# Nanobody mutations against a GFA family protein

The target is a GFA family protein from Dyella.

Target sequence: MEYHARCHCSRVHFSFRSTEITSGKRCNCSLCIRRGAVLSPDYIMDADFTPHVDESDLAVYLWNDEVMRHYSCKACGIYIYGAVADEDGKDRYRVNLGCVDGLAALELDITIVDGKALPLADGS

Starting nanobody, numbered sequentially along the chain: QVQLQESGGGLVQAGGSLRLSCAASGSDVSKHPVTWYRQAPGKQREWVATMTRSGRTGYASSVEGRFTLSRDNAKNTVYLQMNSLKPEDTAVYYCNLFEGGTQYWGQGTQVTVSS

Backbone model:
């Protein structure tokens, strides 16, 4: 299926291909609990992901080993996706399902990922 | 107040072309993303294409390679050039702009593609 997503103010759009989304994830780590987003259950691979956004409209936050880049809209502050490079340097994405058009993110089967149990760089 | 006016719809044979216009007043199309959506009878409204503030364009996979966005800032208008039209492109086409916490929509323009 092709999904379309956007932030609240519409400065950020993106699309991705996925199997039908019937579940979501929430992480309990320090960052994710403050954001409160329902995330895509699987990574979306680079070949299945297309941003439709000016990079100047994105804010990026790096935290905890700085491996994942966390993107938000600079204008409205909505968290949109996290990106992690694979070993070939291609990104894979964890999407904020609250941004997806026509998807009732709070009605999904939501599981909690125990991110607090992961080793962290001190300072989180 | 922001107003959007779509035009350029009509009846066309499959393989034909149409150019839709989204003329804005009360807002500057070069300062906001402008998006086209479409809705066929009995279906949910679907995203077609977006032009970002800088003029970058993005398209739904169903229309990529056939549809092209452009912008004329002097006329405050965004165009959707639709080539190689198919019966499944039949829908009401809406343009959309978001400003000041509000979504603005035109009234829509009907596109009908006959086989």
């Amino acid at each position: 299926m092709e999904y379309h997503a956007r932030c609240h103010c519409s400065r950020v759009h993106f699309s991705f291909r996925s199997t039908e989304i019937t579940s979501g994830k929430r992480c309990n780590c320090s960052l994710c609990i403050r954001r409160g987003a329902v995330l895509s259950p699987d990574y979306i691979m680079d070949a299945d992901f297309t941003p439709h956004v000016d990079e100047s409209d994105l804010a990026v936050y790096l935290w905890n080993d700085e491996v994942m880049r966390h993107y938000s809209c600079k204008a409205c502050g909505i968290y949109i996706y996290g990106a992690v490079a694979d070993e070939d340097g291609k990104d894979r994405y964890r999407v904020n399902l609250g941004c997806v058009d026509g998807l009732a993110a709070l009605e999904l089967d939501i599981t909690i990922v125990d991110g607090k149990a992961l080793p962290l760089a001190d300072g989180s | 107040q922001v107003q959007l006016q779509e035009s350029g719809g009509g009846l066309v044979q499959a393989g034909g072309s149409l150019r839709l216009s989204c003329a804005a007043s009360g807002s500057d199309v070069s300062k906001h993303p402008v998006t086209w959506y479409r809705q066929a009878p009995g279906k949910q409204r679907e995203w077609v294409a977006t032009m970002t503030r800088s003029g970058r364009t993005g398209y739904a996979s169903s229309v990529e390679g056939r549809f092209t966005l452009s912008r004329d800032n002097a006329k405050n208008t965004v165009y959707l050039q639709m080539n190689s039209l198919k019966p499944e492109d039949t829908a009401v086409y809406y343009c959309n702009l978001f400003e000041g916490g509000t979504q603005y929509w035109g009234q829509g323009t009907q596109v009908t593609v006959s086989s």

All structures and binding outcomes here are predictions, with no experimental measurements behind them.

## CDR2 and the neighbouring loops

What verdict would you give D to T at position 28 with R to S at position 53? Very unfavourable; predicted binding drops far below that of the template, the best design so far. The binder's D28 has no stable contact, while its R53 forms a salt bridge with target D57 and a backbone hydrogen bond to D54. The mutant has no reliable pose, and neither mutation can be blamed alone.

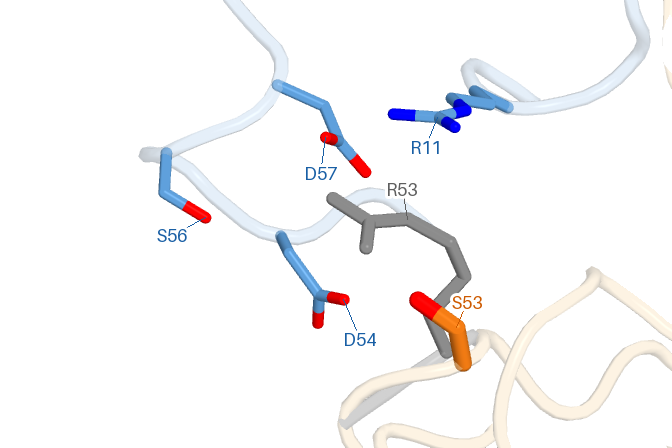
R to S at position 53, overlaid on the template's pose near target R11, D54 and D57, with the old side chain gray, the new one orange and target residues blue. The close-ups each come from a single predicted structure, whose polar contacts are dashed; the text goes by what most predictions agree on, which may be fewer bonds.

What happens to affinity when T to R at position 35 and Q to R at position 103 are introduced? Predicted affinity falls steeply. In the template, T35 in CDR1 grazes target H13, and Q103 in CDR3 hydrogen-bonds to target S10. The mutant cannot be placed with confidence; perhaps long, positive side chains sit poorly near the target's R6 and R11.

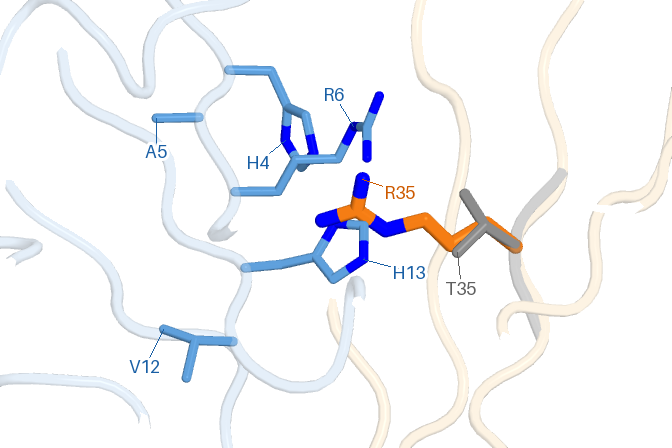
T to R at position 35, overlaid on the template's pose near target H4, R6 and H13.

Should I expect R to H at position 53 with Y to N at position 59 to boost binding? No, a large decline is predicted. Histidine is shorter than arginine and mostly uncharged, so it is unlikely to keep the salt bridge to target D57. The binder's Y59 only brushes target H52. With the new pose uncertain, the cause stays open.

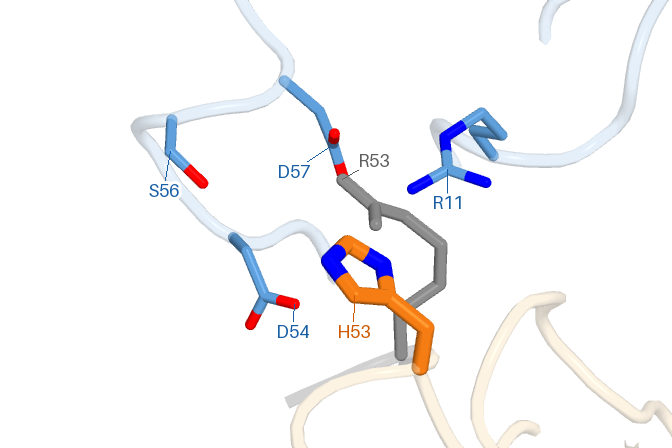
R to H at position 53, with target R11, D54 and D57.

Does P to Y at position 33 with S to G at position 54 improve, impair or maintain binding? It is predicted to impair it severely, leaving no dependable pose. The binder's P33 rests against target S10 and R11, where tyrosine may be too bulky. Its S54 hydrogen-bonds to target D54 through both backbone and side chain, and glycine lacks the hydroxyl.

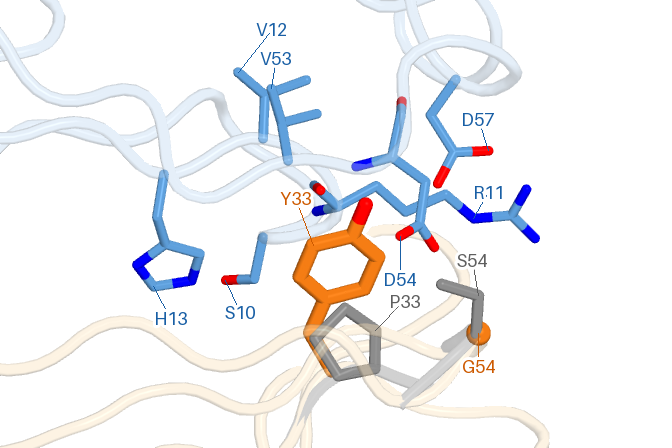
P to Y at position 33 and S to G at position 54, overlaid on the template's pose near target S10, R11 and D54.

Compared with the template, does R to Y at position 53 improve binding? No, modelled binding declines sharply, and the pose is uncertain. This mutation comes alone, so the loss belongs to it. Tyrosine gives up the charge pairing with target D57, but the trouble could equally be fitting a rigid ring between target R11 and D54.

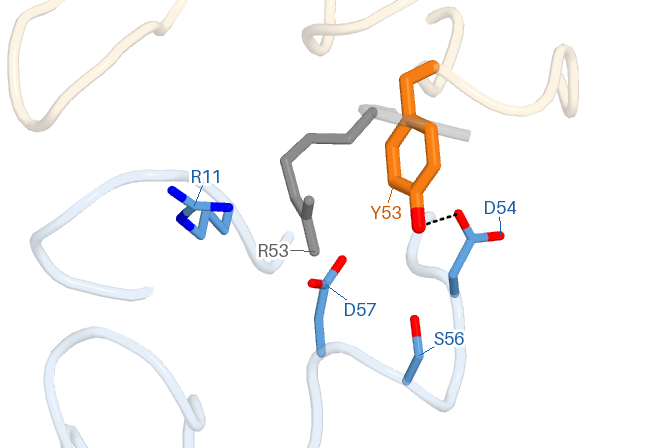
R to Y at position 53, with target R11, D54 and D57.

What is your verdict on H to N at position 32 with R to K at position 56? Favourable; predicted binding goes up, and this mutant becomes the template. Neither residue at position 32 makes a lasting contact. The binder's R56 hydrogen-bonds to the backbone of target P51 and V53, whereas K56 reaches only V53, and Q103 loses its bond to target S10. These contacts do not explain the gain.

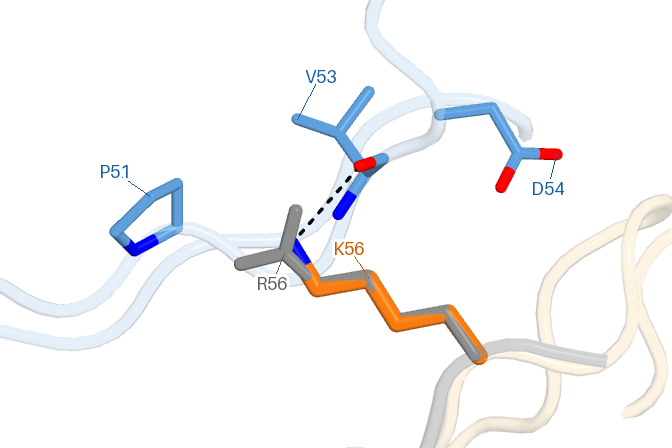
R to K at position 56, with target P51, V53 and D54.

## CDR3 and the face beside it

What happens to affinity with F to V at position 98? Predicted affinity rises, and V98 is carried forward. F98 lies against target H8, C9 and S10; valine covers C9, S10 and R11 and adds a backbone hydrogen bond to R11. The smaller side chain probably lets CDR3 settle closer to this loop. Elsewhere, the binder's Q103 gains packing on target C9, its K56 switches from target V53 to P51, and its T50 loses packing on target H13.

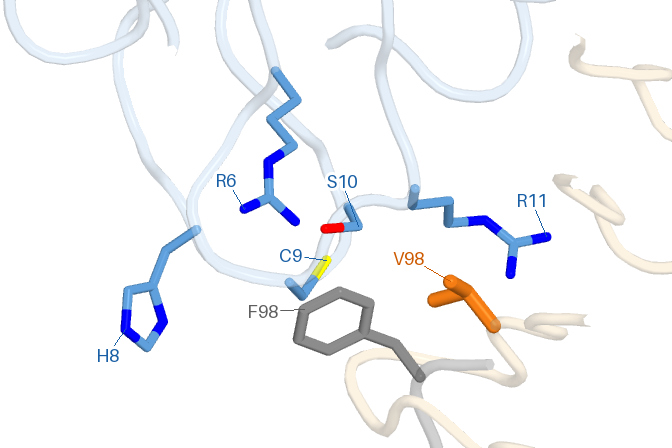
F to V at position 98, with target H8, C9, S10 and R11.

Should I expect a boost from G to L at position 58 with V to L at position 98? No, expect a steep fall in predicted binding, with no trustworthy pose. The binder's G58 skims target H52, and its V98 lies against target C9 to R11. Both mutations add bulk, so either site could be crowded.

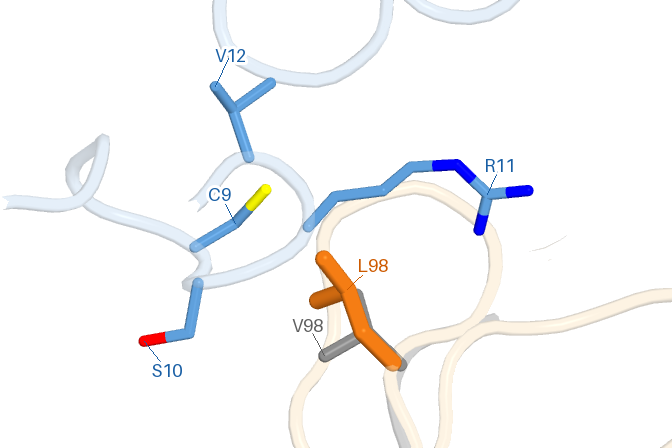
V to L at position 98, overlaid on the template's pose near target C9, S10 and R11.

Is T to Y at position 50 with K to V at position 56 likely to improve, impair or maintain binding? The prediction is a heavy impairment. T50 makes only slight contact, whereas Y50 packs against target H13 and H52 and hydrogen-bonds to the backbone of S10 and R11. However, V56 cannot make lysine's bond to target P51, and the binder's V98 loses its backbone bond to target R11. The new contacts apparently fail to repay those displaced.

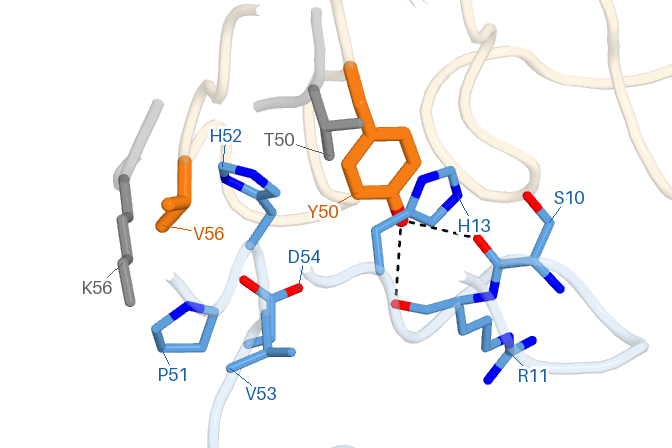
T to Y at position 50 and K to V at position 56, with target S10, R11, H13, P51 and H52.

Does T to H at position 35 with Q to L at position 103 bind better than the template? No, computed binding is far weaker. H35 gains hydrogen bonds to target H13 and the backbone of S10. But L103 loses touch with the target, where Q103 packs on C9 and S10 and hydrogen-bonds to S10. V98 again loses its bond to target R11, suggesting that the hold on this loop matters more than the additions.

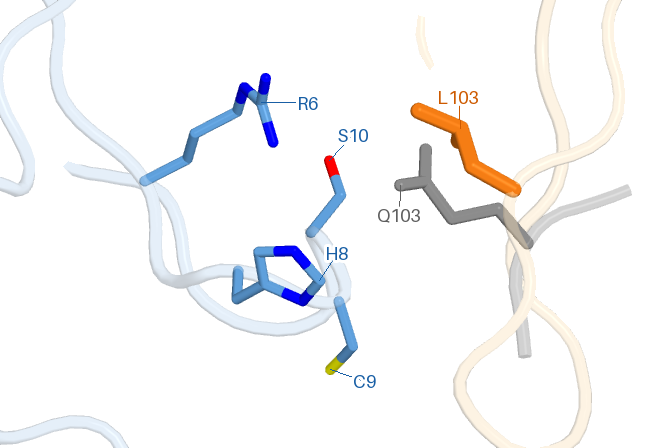
Q to L at position 103, with target H8, C9 and S10.

How would you judge K to S at position 56 with G to Y at position 100? Strongly unfavourable; predicted binding goes down. G100 makes only glancing contacts, while Y100 packs against target A75 and forms a backbone hydrogen bond to R11. Serine seems too short to replace lysine's bond to target P51, and the binder's T52 stops packing on target D54. A looser CDR2 may outweigh the CDR3 gains.

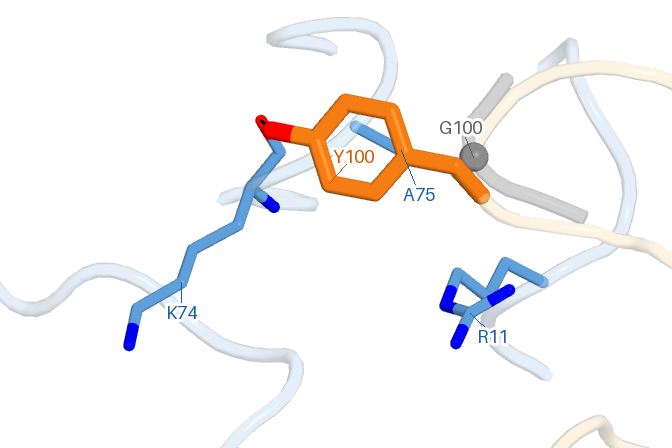
G to Y at position 100, with target R11, K74 and A75.

## Around target R11 and D54

What happens to affinity with T to H at position 52 and E to Y at position 99? It is predicted to plunge, and no convincing pose emerges. The binder's T52 nestles against target V53 and D54 and hydrogen-bonds to D54, a fit that a ring may spoil. Its E99 has only marginal contact with target R11, though removing a negative charge there could also cost something.

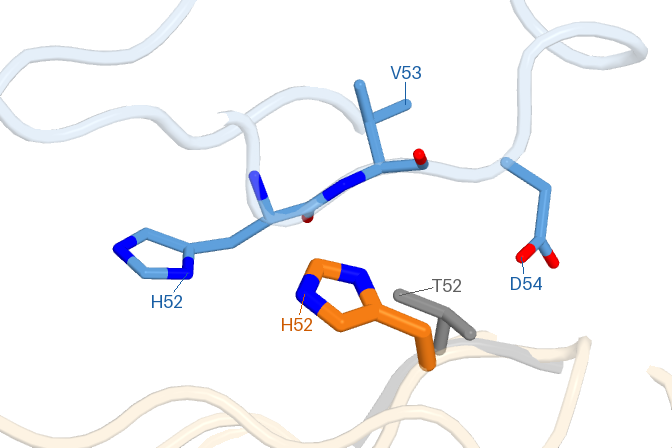
T to H at position 52, overlaid on the template's pose near target H52, V53 and D54.

Should I expect G to E at position 58 with Y to L at position 59 to strengthen binding? No, a major decline is predicted. Both original residues sit lightly against target H52, and the mutant's placement is unreliable. Glutamate brings bulk and charge where glycine has no side chain, but the two effects cannot be separated from that of leucine.

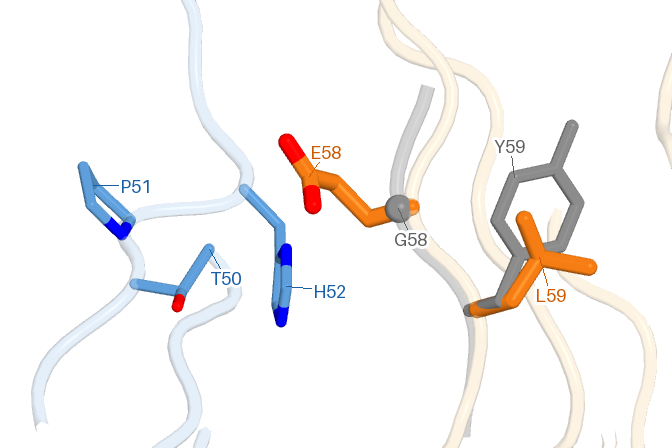
G to E at position 58 and Y to L at position 59, with target T50, P51 and H52.

Would P to F at position 33 improve, impair or maintain binding? It is expected to impair it greatly, with no credible pose. The binder's P33 packs on target R11 and restrains the CDR1 backbone. Together with the earlier tyrosine mutant, this suggests that a compact, rigid residue suits the site better than an aromatic ring.

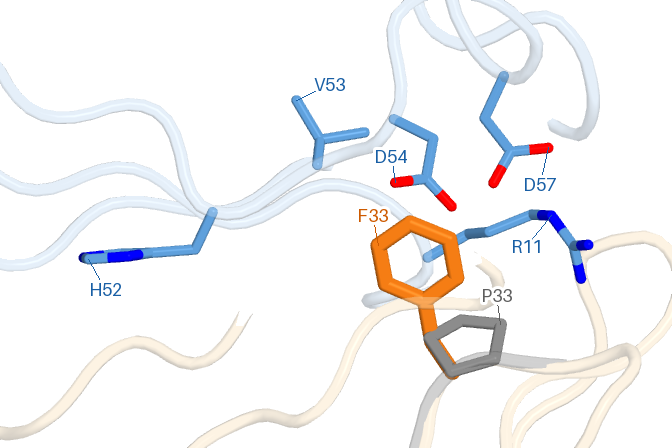
P to F at position 33, overlaid on the template's pose near target R11, V53 and D54.

Relative to the template, does R to A at position 53 with G to V at position 101 improve binding? Yes, predicted binding improves, and this mutant is the new template. A53 keeps the backbone bond to target D54. It gives up the salt bridge to target D57 and a hydrogen bond to target S56, but also removes a positive charge near target R11. V101 packs on target C9, A75 and C76, a largely nonpolar patch that glycine hardly reaches. Either mutation may drive the gain, but the salt bridge is evidently dispensable in this combination.

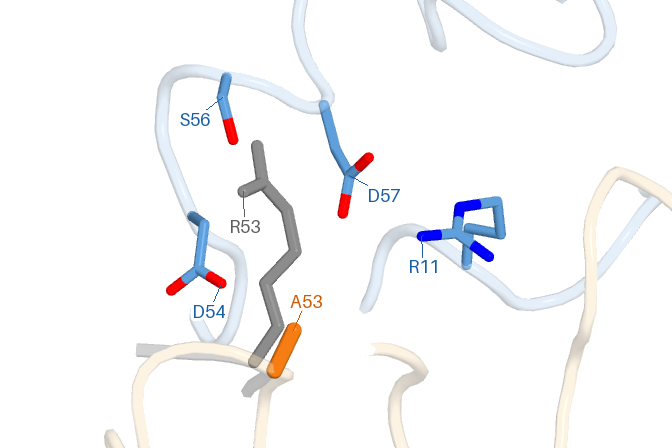
R to A at position 53, with target R11, D54, S56 and D57.

What verdict does T to R at position 52 deserve? Very unfavourable; modelled binding goes down. Arginine extends the packing to target H52, but trades threonine's hydrogen bond to target D54 for one to the backbone of V53. The binder's K56 also loses its bond to target P51. As with histidine, a larger residue seems to disturb a close polar fit.

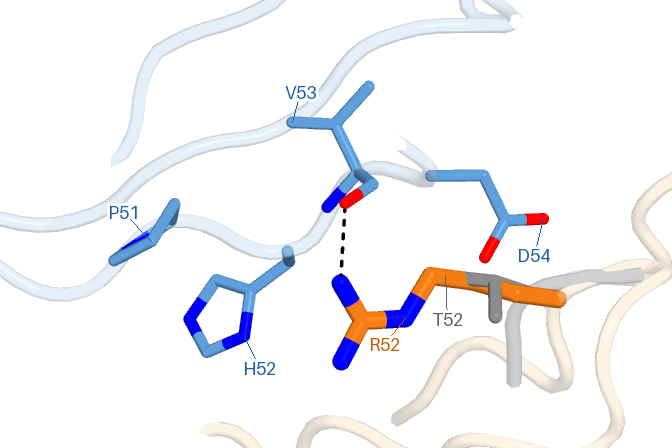
T to R at position 52, with target P51, H52, V53 and D54.

## Positions facing target S10, H13 and H52

What happens to affinity with V to I at position 98? Predicted affinity falls a long way. Isoleucine keeps valine's packing on target S10 and R11 and the backbone bond to R11, while the binder's Q103 stops packing on S10. The extra carbon may nudge that neighbour away, though so small a change in contacts hardly explains so large a loss.

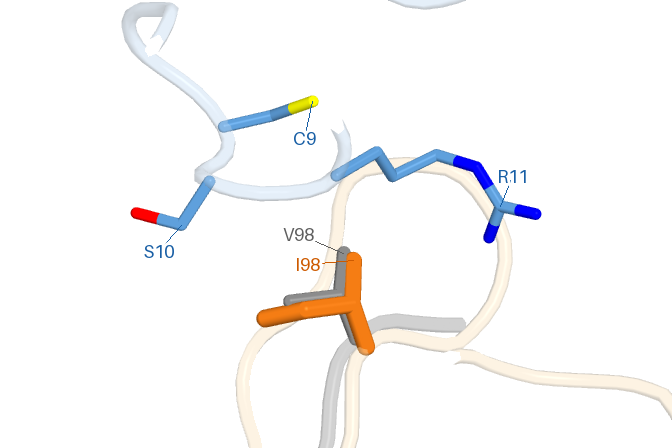
V to I at position 98, with target C9, S10 and R11.

Should I expect better binding from T to I at position 35 with G to I at position 58? No, expect a large predicted decline and an uncertain pose. The original residues just touch target H13 and H52, respectively. Light contact need not mean spare room, and a branched, nonpolar side chain may crowd either histidine.

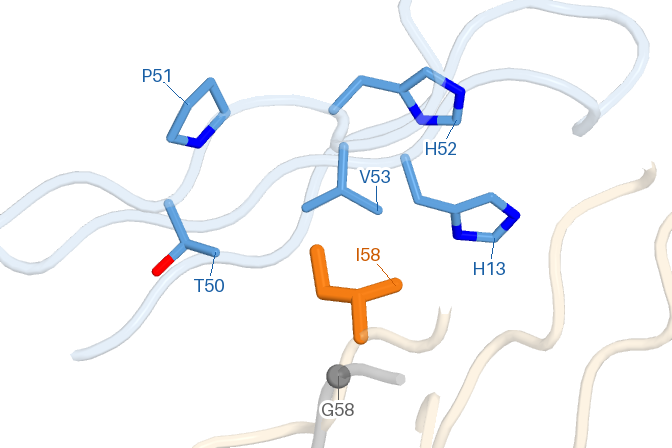
G to I at position 58, overlaid on the template's pose near target H13, P51 and H52.

Does G to N at position 58 improve, impair or maintain binding? It is predicted to impair it badly. Asparagine packs against target H52 and hydrogen-bonds to it, where glycine only grazes it, so the contacts do not account for the result. Every mutant replacing this glycine fares poorly, hinting that the site needs its small size or backbone flexibility.

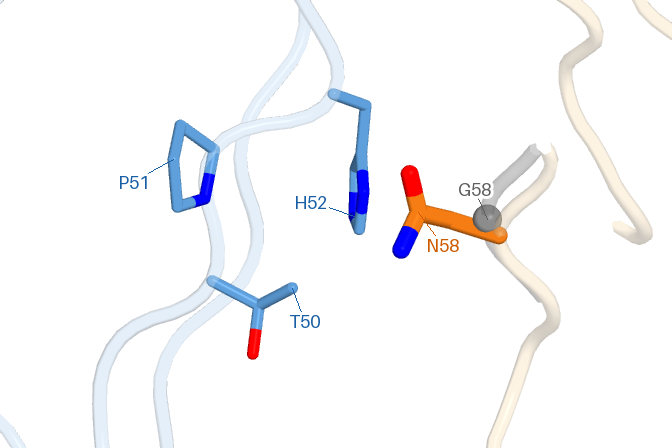
G to N at position 58, with target T50, P51 and H52.

## The whole interface

The best design carries H to N at position 32, R to A at position 53, R to K at position 56, F to V at position 98 and G to V at position 101. Its predicted binding is far better than the starting nanobody's, and its interface is modelled with confidence.

Final sequence: QVQLQESGGGLVQAGGSLRLSCAASGSDVSKNPVTWYRQAPGKQREWVATMTASGKTGYASSVEGRFTLSRDNAKNTVYLQMNSLKPEDTAVYYCNLVEGVTQYWGQGTQVTVSS

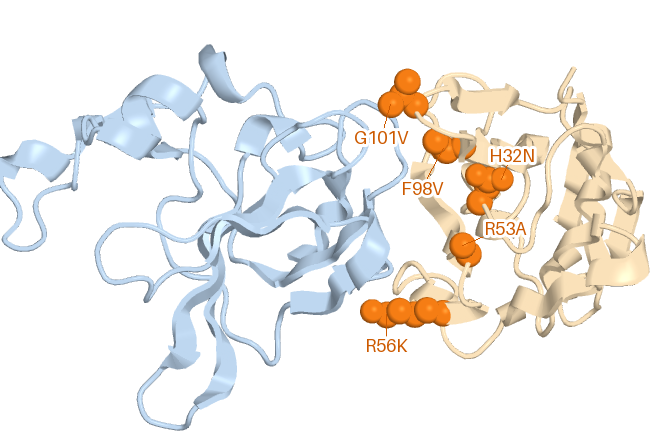
The final complex, with the target pale blue, the binder pale orange and side chains that differ from the start as orange spheres.

Around the target's C9 to R11 loop, the predictions favour compact binder side chains. P33 packs on R11, and V98 packs on S10 and R11 while its backbone bonds to R11. Polar N32 and Q103 hydrogen-bond to R11 and S10, respectively, and nonpolar V101 covers target C9, A75 and C76.

Along target P51 to D54, they favour small hydrogen-bonding residues at binder positions 52 and 54. T52, S54 and the backbone of A53 hold target D54, while the long, polar K56 reaches the backbone of target P51. In the framework, W47 supplies an aromatic surface for target H4 and H52, and S61 hydrogen-bonds to target E2, though neither is tested by mutation.

The predictions argue against aromatic rings at binder positions 33 and 53, anything larger than threonine at 52 or valine at 98, and replacing G58. Mutants that shorten K56 or replace T35 or Q103 also fare poorly, although always alongside a second mutation. Above all, they favour preserving the hydrogen bonds to target R11, D54 and P51 over adding bulk for extra contacts.